How can a small helical protein grip a surface that mixes nonpolar side chains with charges and exposed backbone? Covering nonpolar atoms is generally favorable, but each polar group taken out of water needs a new partner. This is the problem posed by a site of helices, strands and loops on a DNA-binding MarR family transcriptional regulator from Actinomycetes.

Target sequence: MTSEVPDLGIRTRVRQVTERQRLFEQSLTRALAVDAVGLDAMTHLMSAGPLTPTELAGRLGVSTAATTLVLNRLEAAGHVRRDRHPTDGRKLIVTASEESARRAQERVAPLIAGVEAVVADLDEAERATVQAFLDRLLAVYDAATD

Starting minibinder, 63 residues: MMTKEEKIEKALRAFNFWSKYYRQLKERYESGELYYPYALDTIKRLKEEAVRAYKKYLEALRQ

Folding the sequences together gives this model.
Amino acid sequence: MTSEVPDLGIRTRVRQVTERQRLFEQSLTRALAVDAVGLDAMTHLMSAGPLTPTELAGRLGVSTAATTLVLNRLEAAGHVRRDRHPTDGRKLIVTASEESARRAQERVAPLIAGVEAVVADLDEAERATVQAFLDRLLAVYDAATD
Amino acid sequence: MMTKEEKIEKALRAFNFWSKYYRQLKERYESGELYYPYALDTIKRLKEEAVRAYKKYLEALRQ
Repeated sequence: MTSEVPDLGIRTRVRQVTERQRLFEQSLTRALAVDAVGLDAMTHLMSAGPLTPTELAGRLGVSTAATTLVLNRLEAAGHVRRDRHPTDGRKLIVTASEESARRAQERVAPLIAGVEAVVADLDEAERATVQAFLDRLLAVYDAATD
Repeated sequence: MMTKEEKIEKALRAFNFWSKYYRQLKERYESGELYYPYALDTIKRLKEEAVRAYKKYLEALRQ
């Protein structure tokens, strides 16, 4: 009876953060009117700059055929452009539209700024401890995913 | 088969294309407006593509 509060230990907090990230990404898909794969494609284009459809397919972990379908939907919605590749006219190059990138930025930037503000409140020793913990946690996930 | 002039023009278009995205991302990074991780790796990649295109331009001039 003395402890009806859920366990709020470190493992629970890590799970809560990942769920909050998932919810945030869902809000982005609704705001941009894309599905999850479409959001993933937009994220790669905005973070890596222009990519060929083949390079994008590799980053998405799907077939080139599946990537084409995603790009058709994104282009029809005005999120991407497909142009001739600047050095190989047989290939296409994909870019995120400036409007879509701006809309995504408006939603993502406050989250990043908020996280940075939280980190800024930590002293050097606290940051080192958190960073070391997170690095070790990431390694556990990498090993489990192999 | 491309002419010398066509090779030069193609290389310049590629250089201008990659340089545009390099400058845009670099400016956003330096101003603090960049909202995605790994910006330095992306800036490096865009610079490398622009440099590669510029080298092809120089090669075309020598033909």

Nothing here is measured: every structure and outcome comes from a structure prediction model. Each round alters the incumbent, the best design so far, and is compared with it.

## Round 1: E9R

Problem: What does reversing a charge in the binder's first helix, with E9R, do?

Solution: The ranking is about the same, and the incumbent stays. Neither side chain makes steady contact with the target.

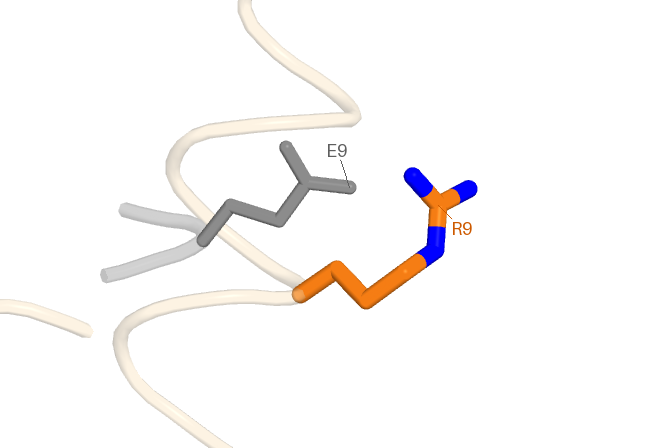
E9R, with no target residue near enough to draw; close-ups show old side chains in gray, new ones in orange and target residues in blue. In every panel, a dashed line is a polar contact in that particular model; the discussion ignores those that don't recur across predictions.

## Round 2: F17L, Y35Q, R45A

Problem: How do three smaller side chains fare: F17L in helix 1, Y35Q in the loop and R45A in helix 2?

Solution: The variant ranks lower and is dropped. In the incumbent, F17 rests against target P50, P86 and I93, Y35 grazes target I112, and R45 hydrogen-bonds to the target backbone at A48 and P50. The variant cannot be placed reliably, and no single substitution can be blamed.

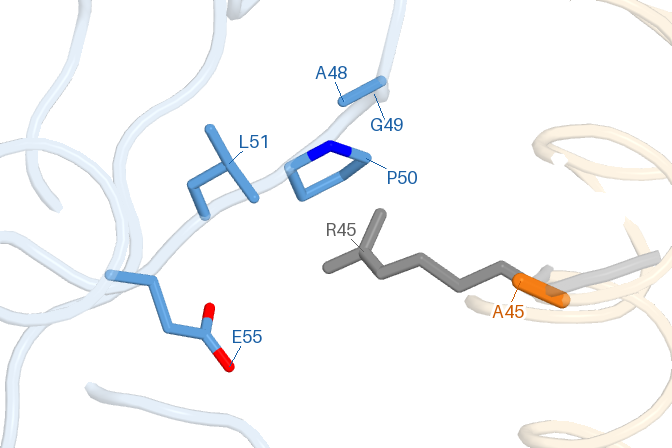
R45A, laid onto the earlier design's pose, with target A48, G49, P50, L51 and E55.

## Round 3: R45Y

Problem: What happens with an aromatic substitution there, R45Y, alone?

Solution: It gives a poorer predicted binder and is discarded. The model finds no convincing arrangement. Tyrosine probably cannot reproduce arginine's hydrogen bonds to backbone carbonyls, which seem worth the like charge of nearby target R59.

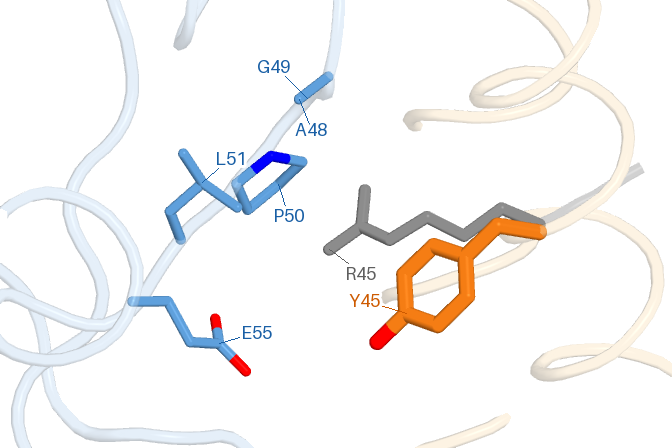
R45Y with target A48, G49, P50, L51 and E55.

## Round 4: T42N

Problem: T42N trades a hydroxyl for an amide in helix 2. Does it matter?

Solution: The variant ranks far higher and becomes the incumbent. Like threonine, N42 lies against target S47 and A48 and hydrogen-bonds to the S47 backbone, but it adds a hydrogen bond to target R59. That bond may contribute, as may shedding threonine's branch at the beta carbon, next to the backbone.

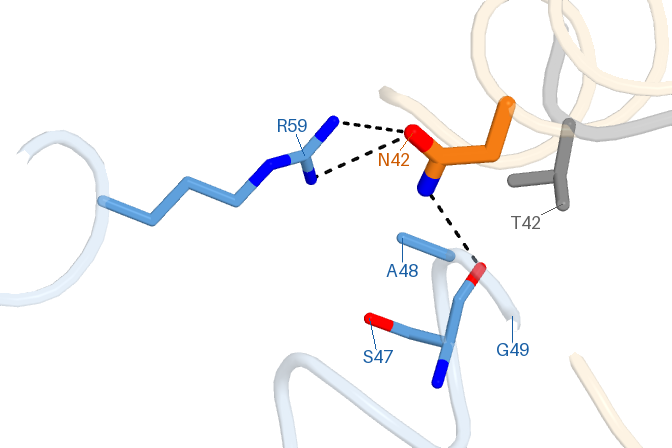
T42N with target S47, A48, G49 and R59.

## Round 5: K56R

Problem: What comes of K56R, which conserves a charge late in helix 2?

Solution: Predicted binding is essentially unchanged, so it is not kept. Arginine reaches target T87, where lysine has no steady partner, without evident benefit.

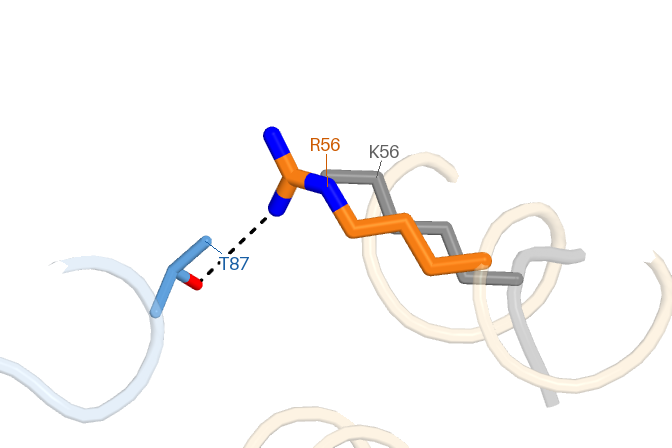
K56R with target T87.

## Round 6: R23K, E33V, N42S

Problem: What if R23K in helix 1 and E33V in the loop accompany N42S?

Solution: The variant ranks about level, and the incumbent remains. Binder position 23 has no steady contact either way. V33 brushes target Q105 and I112, replacing a backbone hydrogen bond to Q105. S42 keeps contact with target A48 but loses both hydrogen bonds. Unless the other substitutions compensate, the bond to target R59 cannot alone explain asparagine's advantage over threonine.

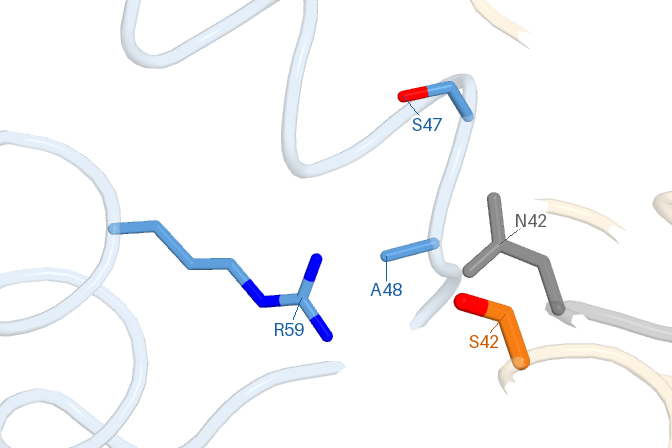
N42S with target S47, A48 and R59.

## Round 7: K10R, Y35K, R45Y

Problem: How does R45Y fare alongside K10R in helix 1 and Y35K in the loop?

Solution: By the model, this design is far less likely to bind, and it is rejected. The incumbent's K10 engages target T87, its Y35 lies against target I112 and E116, and its R45 supplements the backbone bonds with a salt bridge to target E55. The variant has no dependable placement. Losing R45 plausibly contributes, as in round 3.

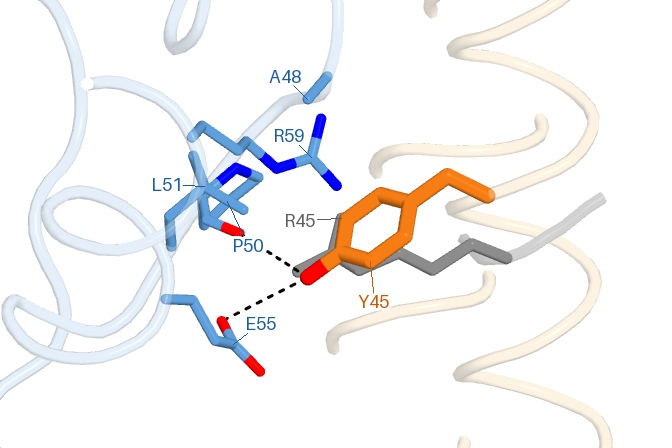
R45Y with target A48, P50, L51, E55 and R59.

## Round 8: K10Y, Y35N, N42V

Problem: What follows from K10Y, Y35N and N42V, spread over both helices and the loop?

Solution: The result ranks far lower and is set aside. Its position on the target is uncertain, so new contacts cannot be read. Valine lacks N42's hydrogen-bonding amide and is beta-branched like threonine, a possible cause, though the other substitutions may share responsibility.

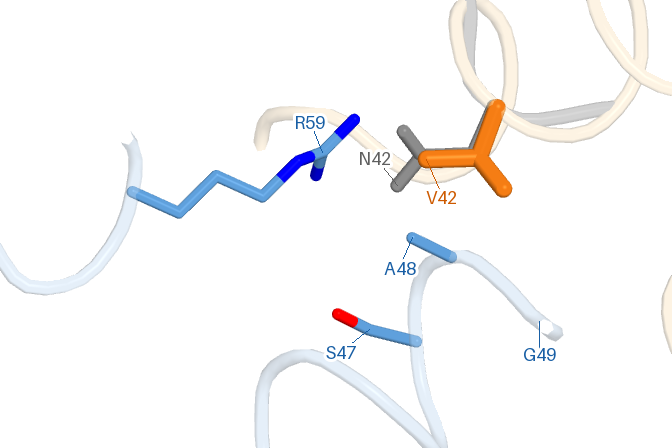
N42V, laid onto the earlier design's pose, with target S47, A48, G49 and R59.

## Round 9: E33L, Y38E, K56R

Problem: What is the effect of E33L in the loop, with Y38E and K56R in helix 2?

Solution: Together they are predicted to stabilize the complex, and all three enter the incumbent. L33 settles against target Q105 and A109, in place of E33's backbone hydrogen bond to Q105. Binder position 38 still has no steady contact, R56 only skims target T87, and binder Q24 gains a hydrogen bond to target E98. Leucine's nonpolar packing is a plausible contributor, but is not isolated.

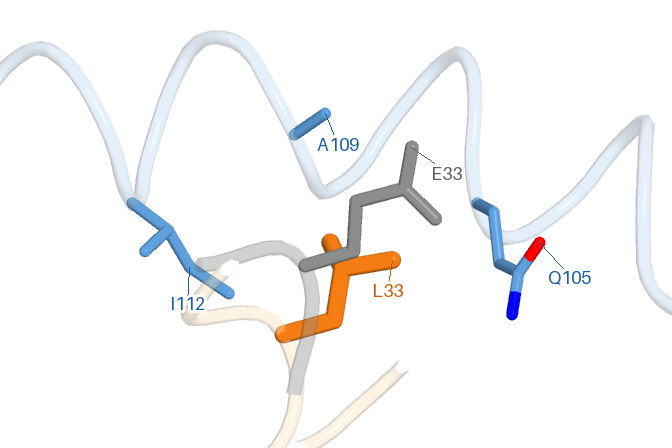
E33L with target Q105, A109 and I112.

## Round 10: R52E

Problem: Does a charge reversal in helix 2, R52E, register?

Solution: The ranking hardly moves, and the incumbent holds. Neither residue steadily touches the target. Binder Q24 loses its bond to target E98, suggesting that this bond is dispensable.

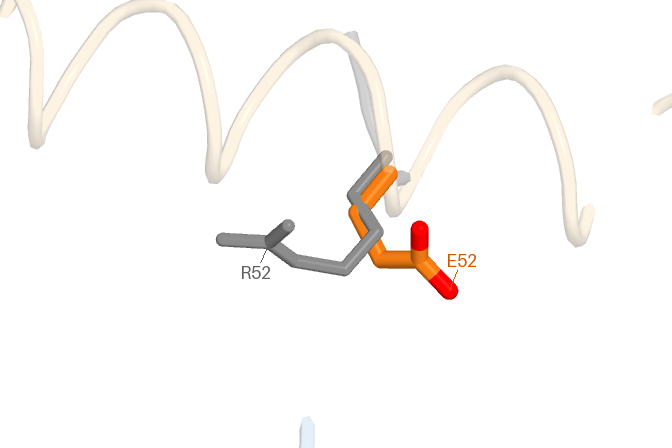
R52E, with no target residue close enough to draw.

## Round 11: F17L, L25N, G32W

Problem: How do F17L and L25N in helix 1 combine with G32W in the loop?

Solution: They are expected to hurt and are not retained. F17 covers target P50, P86, I93 and T95, whereas L17 reaches only P86. N25 exchanges leucine's packing against target S47 and A48 for glancing contacts. W32 gains target M46, Q105 and V108, but the binder shifts. Its W18 leaves target P50 for H85, T87 and I93, its K20 loses a salt bridge to target E98, and its R28 loses a hydrogen bond to the target's M46 backbone. The new contacts apparently do not repay these losses.

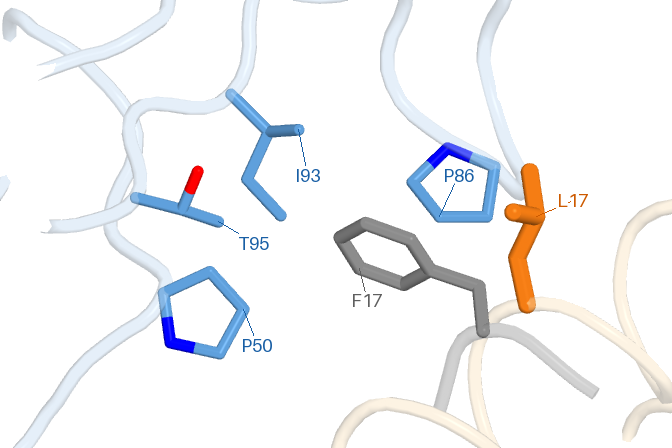
F17L with target P50, P86, I93 and T95.

## Round 12: K55E

Problem: What about turning a base into an acid late in helix 2, with K55E?

Solution: This is a comparable predicted binder and is not adopted. Neither side chain has a lasting target partner.

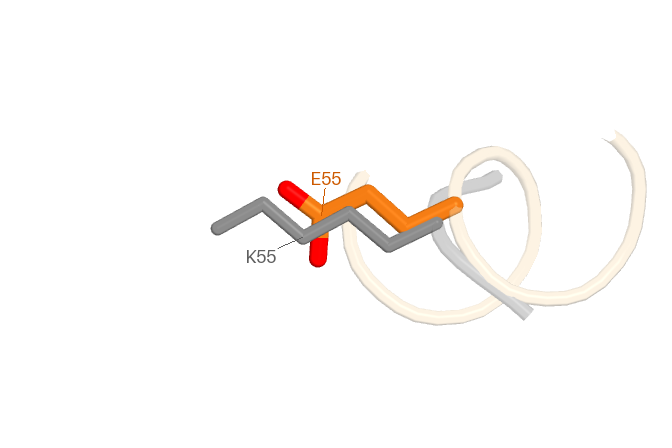
K55E, with no target residue within drawing range.

## Round 13: G32S, L33F, Y35E

Problem: How does the loop respond to G32S, L33F and Y35E together?

Solution: The set is predicted to destabilize the complex, so the incumbent stands. F33 spreads across target M46, Q105, V108 and I112, while S32 just grazes I112. E35 brings negative charge near target E116, and binder Q24 loses its bond to target E98. Charge repulsion or the loss of glycine's flexibility could be responsible.

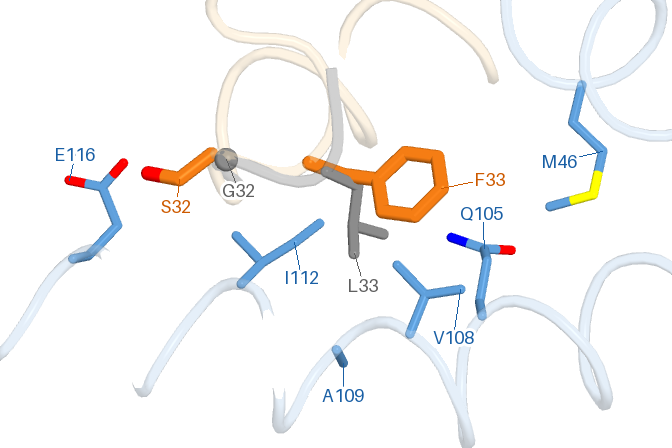
L33F and G32S with target M46, Q105, V108, A109, I112 and E116.

## Round 14: A14F

Problem: What does a larger side chain in helix 1, A14F, bring?

Solution: The design ranks lower, and alanine stays. A14 sits against target P86, and F14 touches both P86 and T87. The contacts do not explain the decline; perhaps the ring is too bulky.

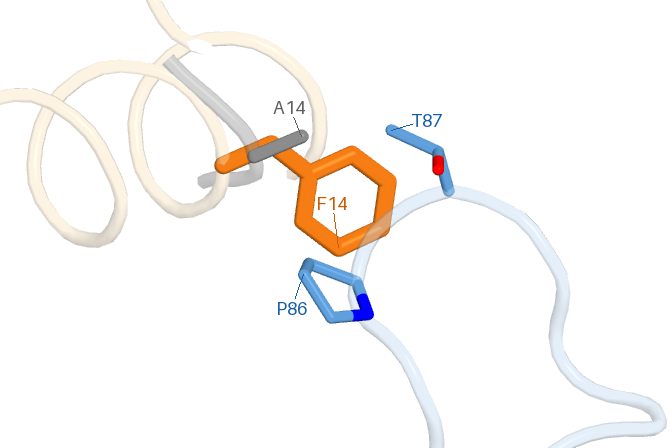
A14F with target P86 and T87.

## Round 15: K10V

Problem: One helical turn away, K10V removes a charge. With what result?

Solution: Binding is predicted to be about as likely, and lysine remains. In this incumbent K10 only brushes target P86 and T87, and valine still brushes P86, so little seems at stake.

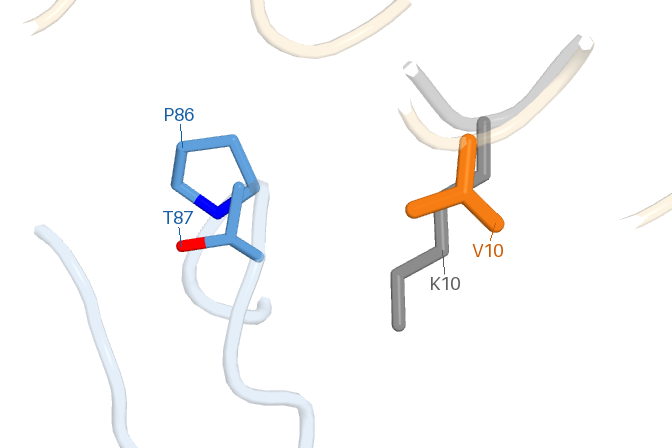
K10V with target P86 and T87.

## Round 16: L33F

Problem: What does the loop substitution L33F do by itself?

Solution: It ranks on a par with the incumbent and is not kept. Leucine's contacts with target Q105 and A109 give way to M46, Q105, V108 and I112, and binder R28 gains a hydrogen bond to target Q105. Round 13's decline therefore probably involves G32S, Y35E or their combination with F33.

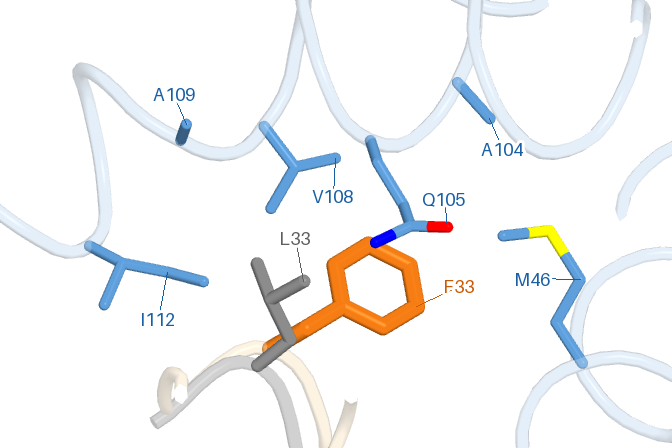
L33F with target M46, A104, Q105, V108, A109 and I112.

## What the predictions favor

The best design comes from round 9, carries E33L, Y38E, T42N and K56R, and ranks far higher than the start, with a confidently modelled interface.

Final sequence: MMTKEEKIEKALRAFNFWSKYYRQLKERYESGLLYYPEALDNIKRLKEEAVRAYKRYLEALRQ

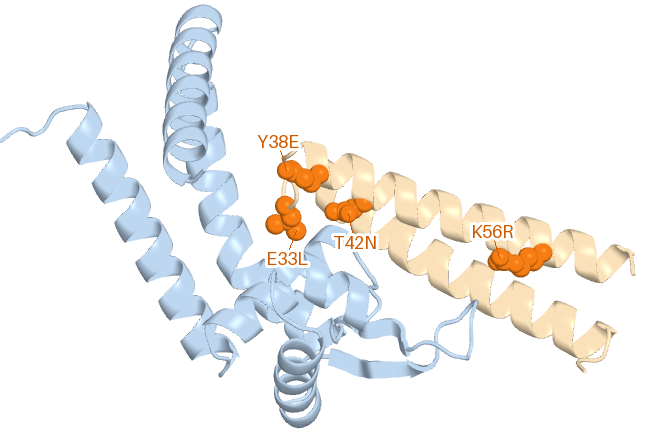
The final complex, with the target pale blue, the binder pale orange and side chains that differ from the start as orange spheres.

The predictions favor an aromatic face on helix 1, where binder F17, W18 and Y21 together cover target P50, P86, I93 and T95, with a small A14 against P86. Binder L25 and L34 add nonpolar packing around target S47. At binder position 33, leucine and phenylalanine serve similarly beside target Q105.

Polar side chains complete the interface. The model prefers arginine at binder position 45, donating hydrogen bonds to the target's A48 and P50 backbone. Position 42 appears to want a small polar residue without beta branching: asparagine links target S47 and R59, and serine is tolerated in one combination. Binder R28 bonds to the target's M46 backbone, while binder K20 and Q24 meet target E98.

The predictions argue against tyrosine at binder position 45, threonine at 42 and phenylalanine at 14. Less certainly, since they appear only in combinations, they discourage leucine at 17, valine at 42 and an acid near target E116. Charge reversals away from the interface make little predicted difference, and extra contact alone does not ensure a higher rank.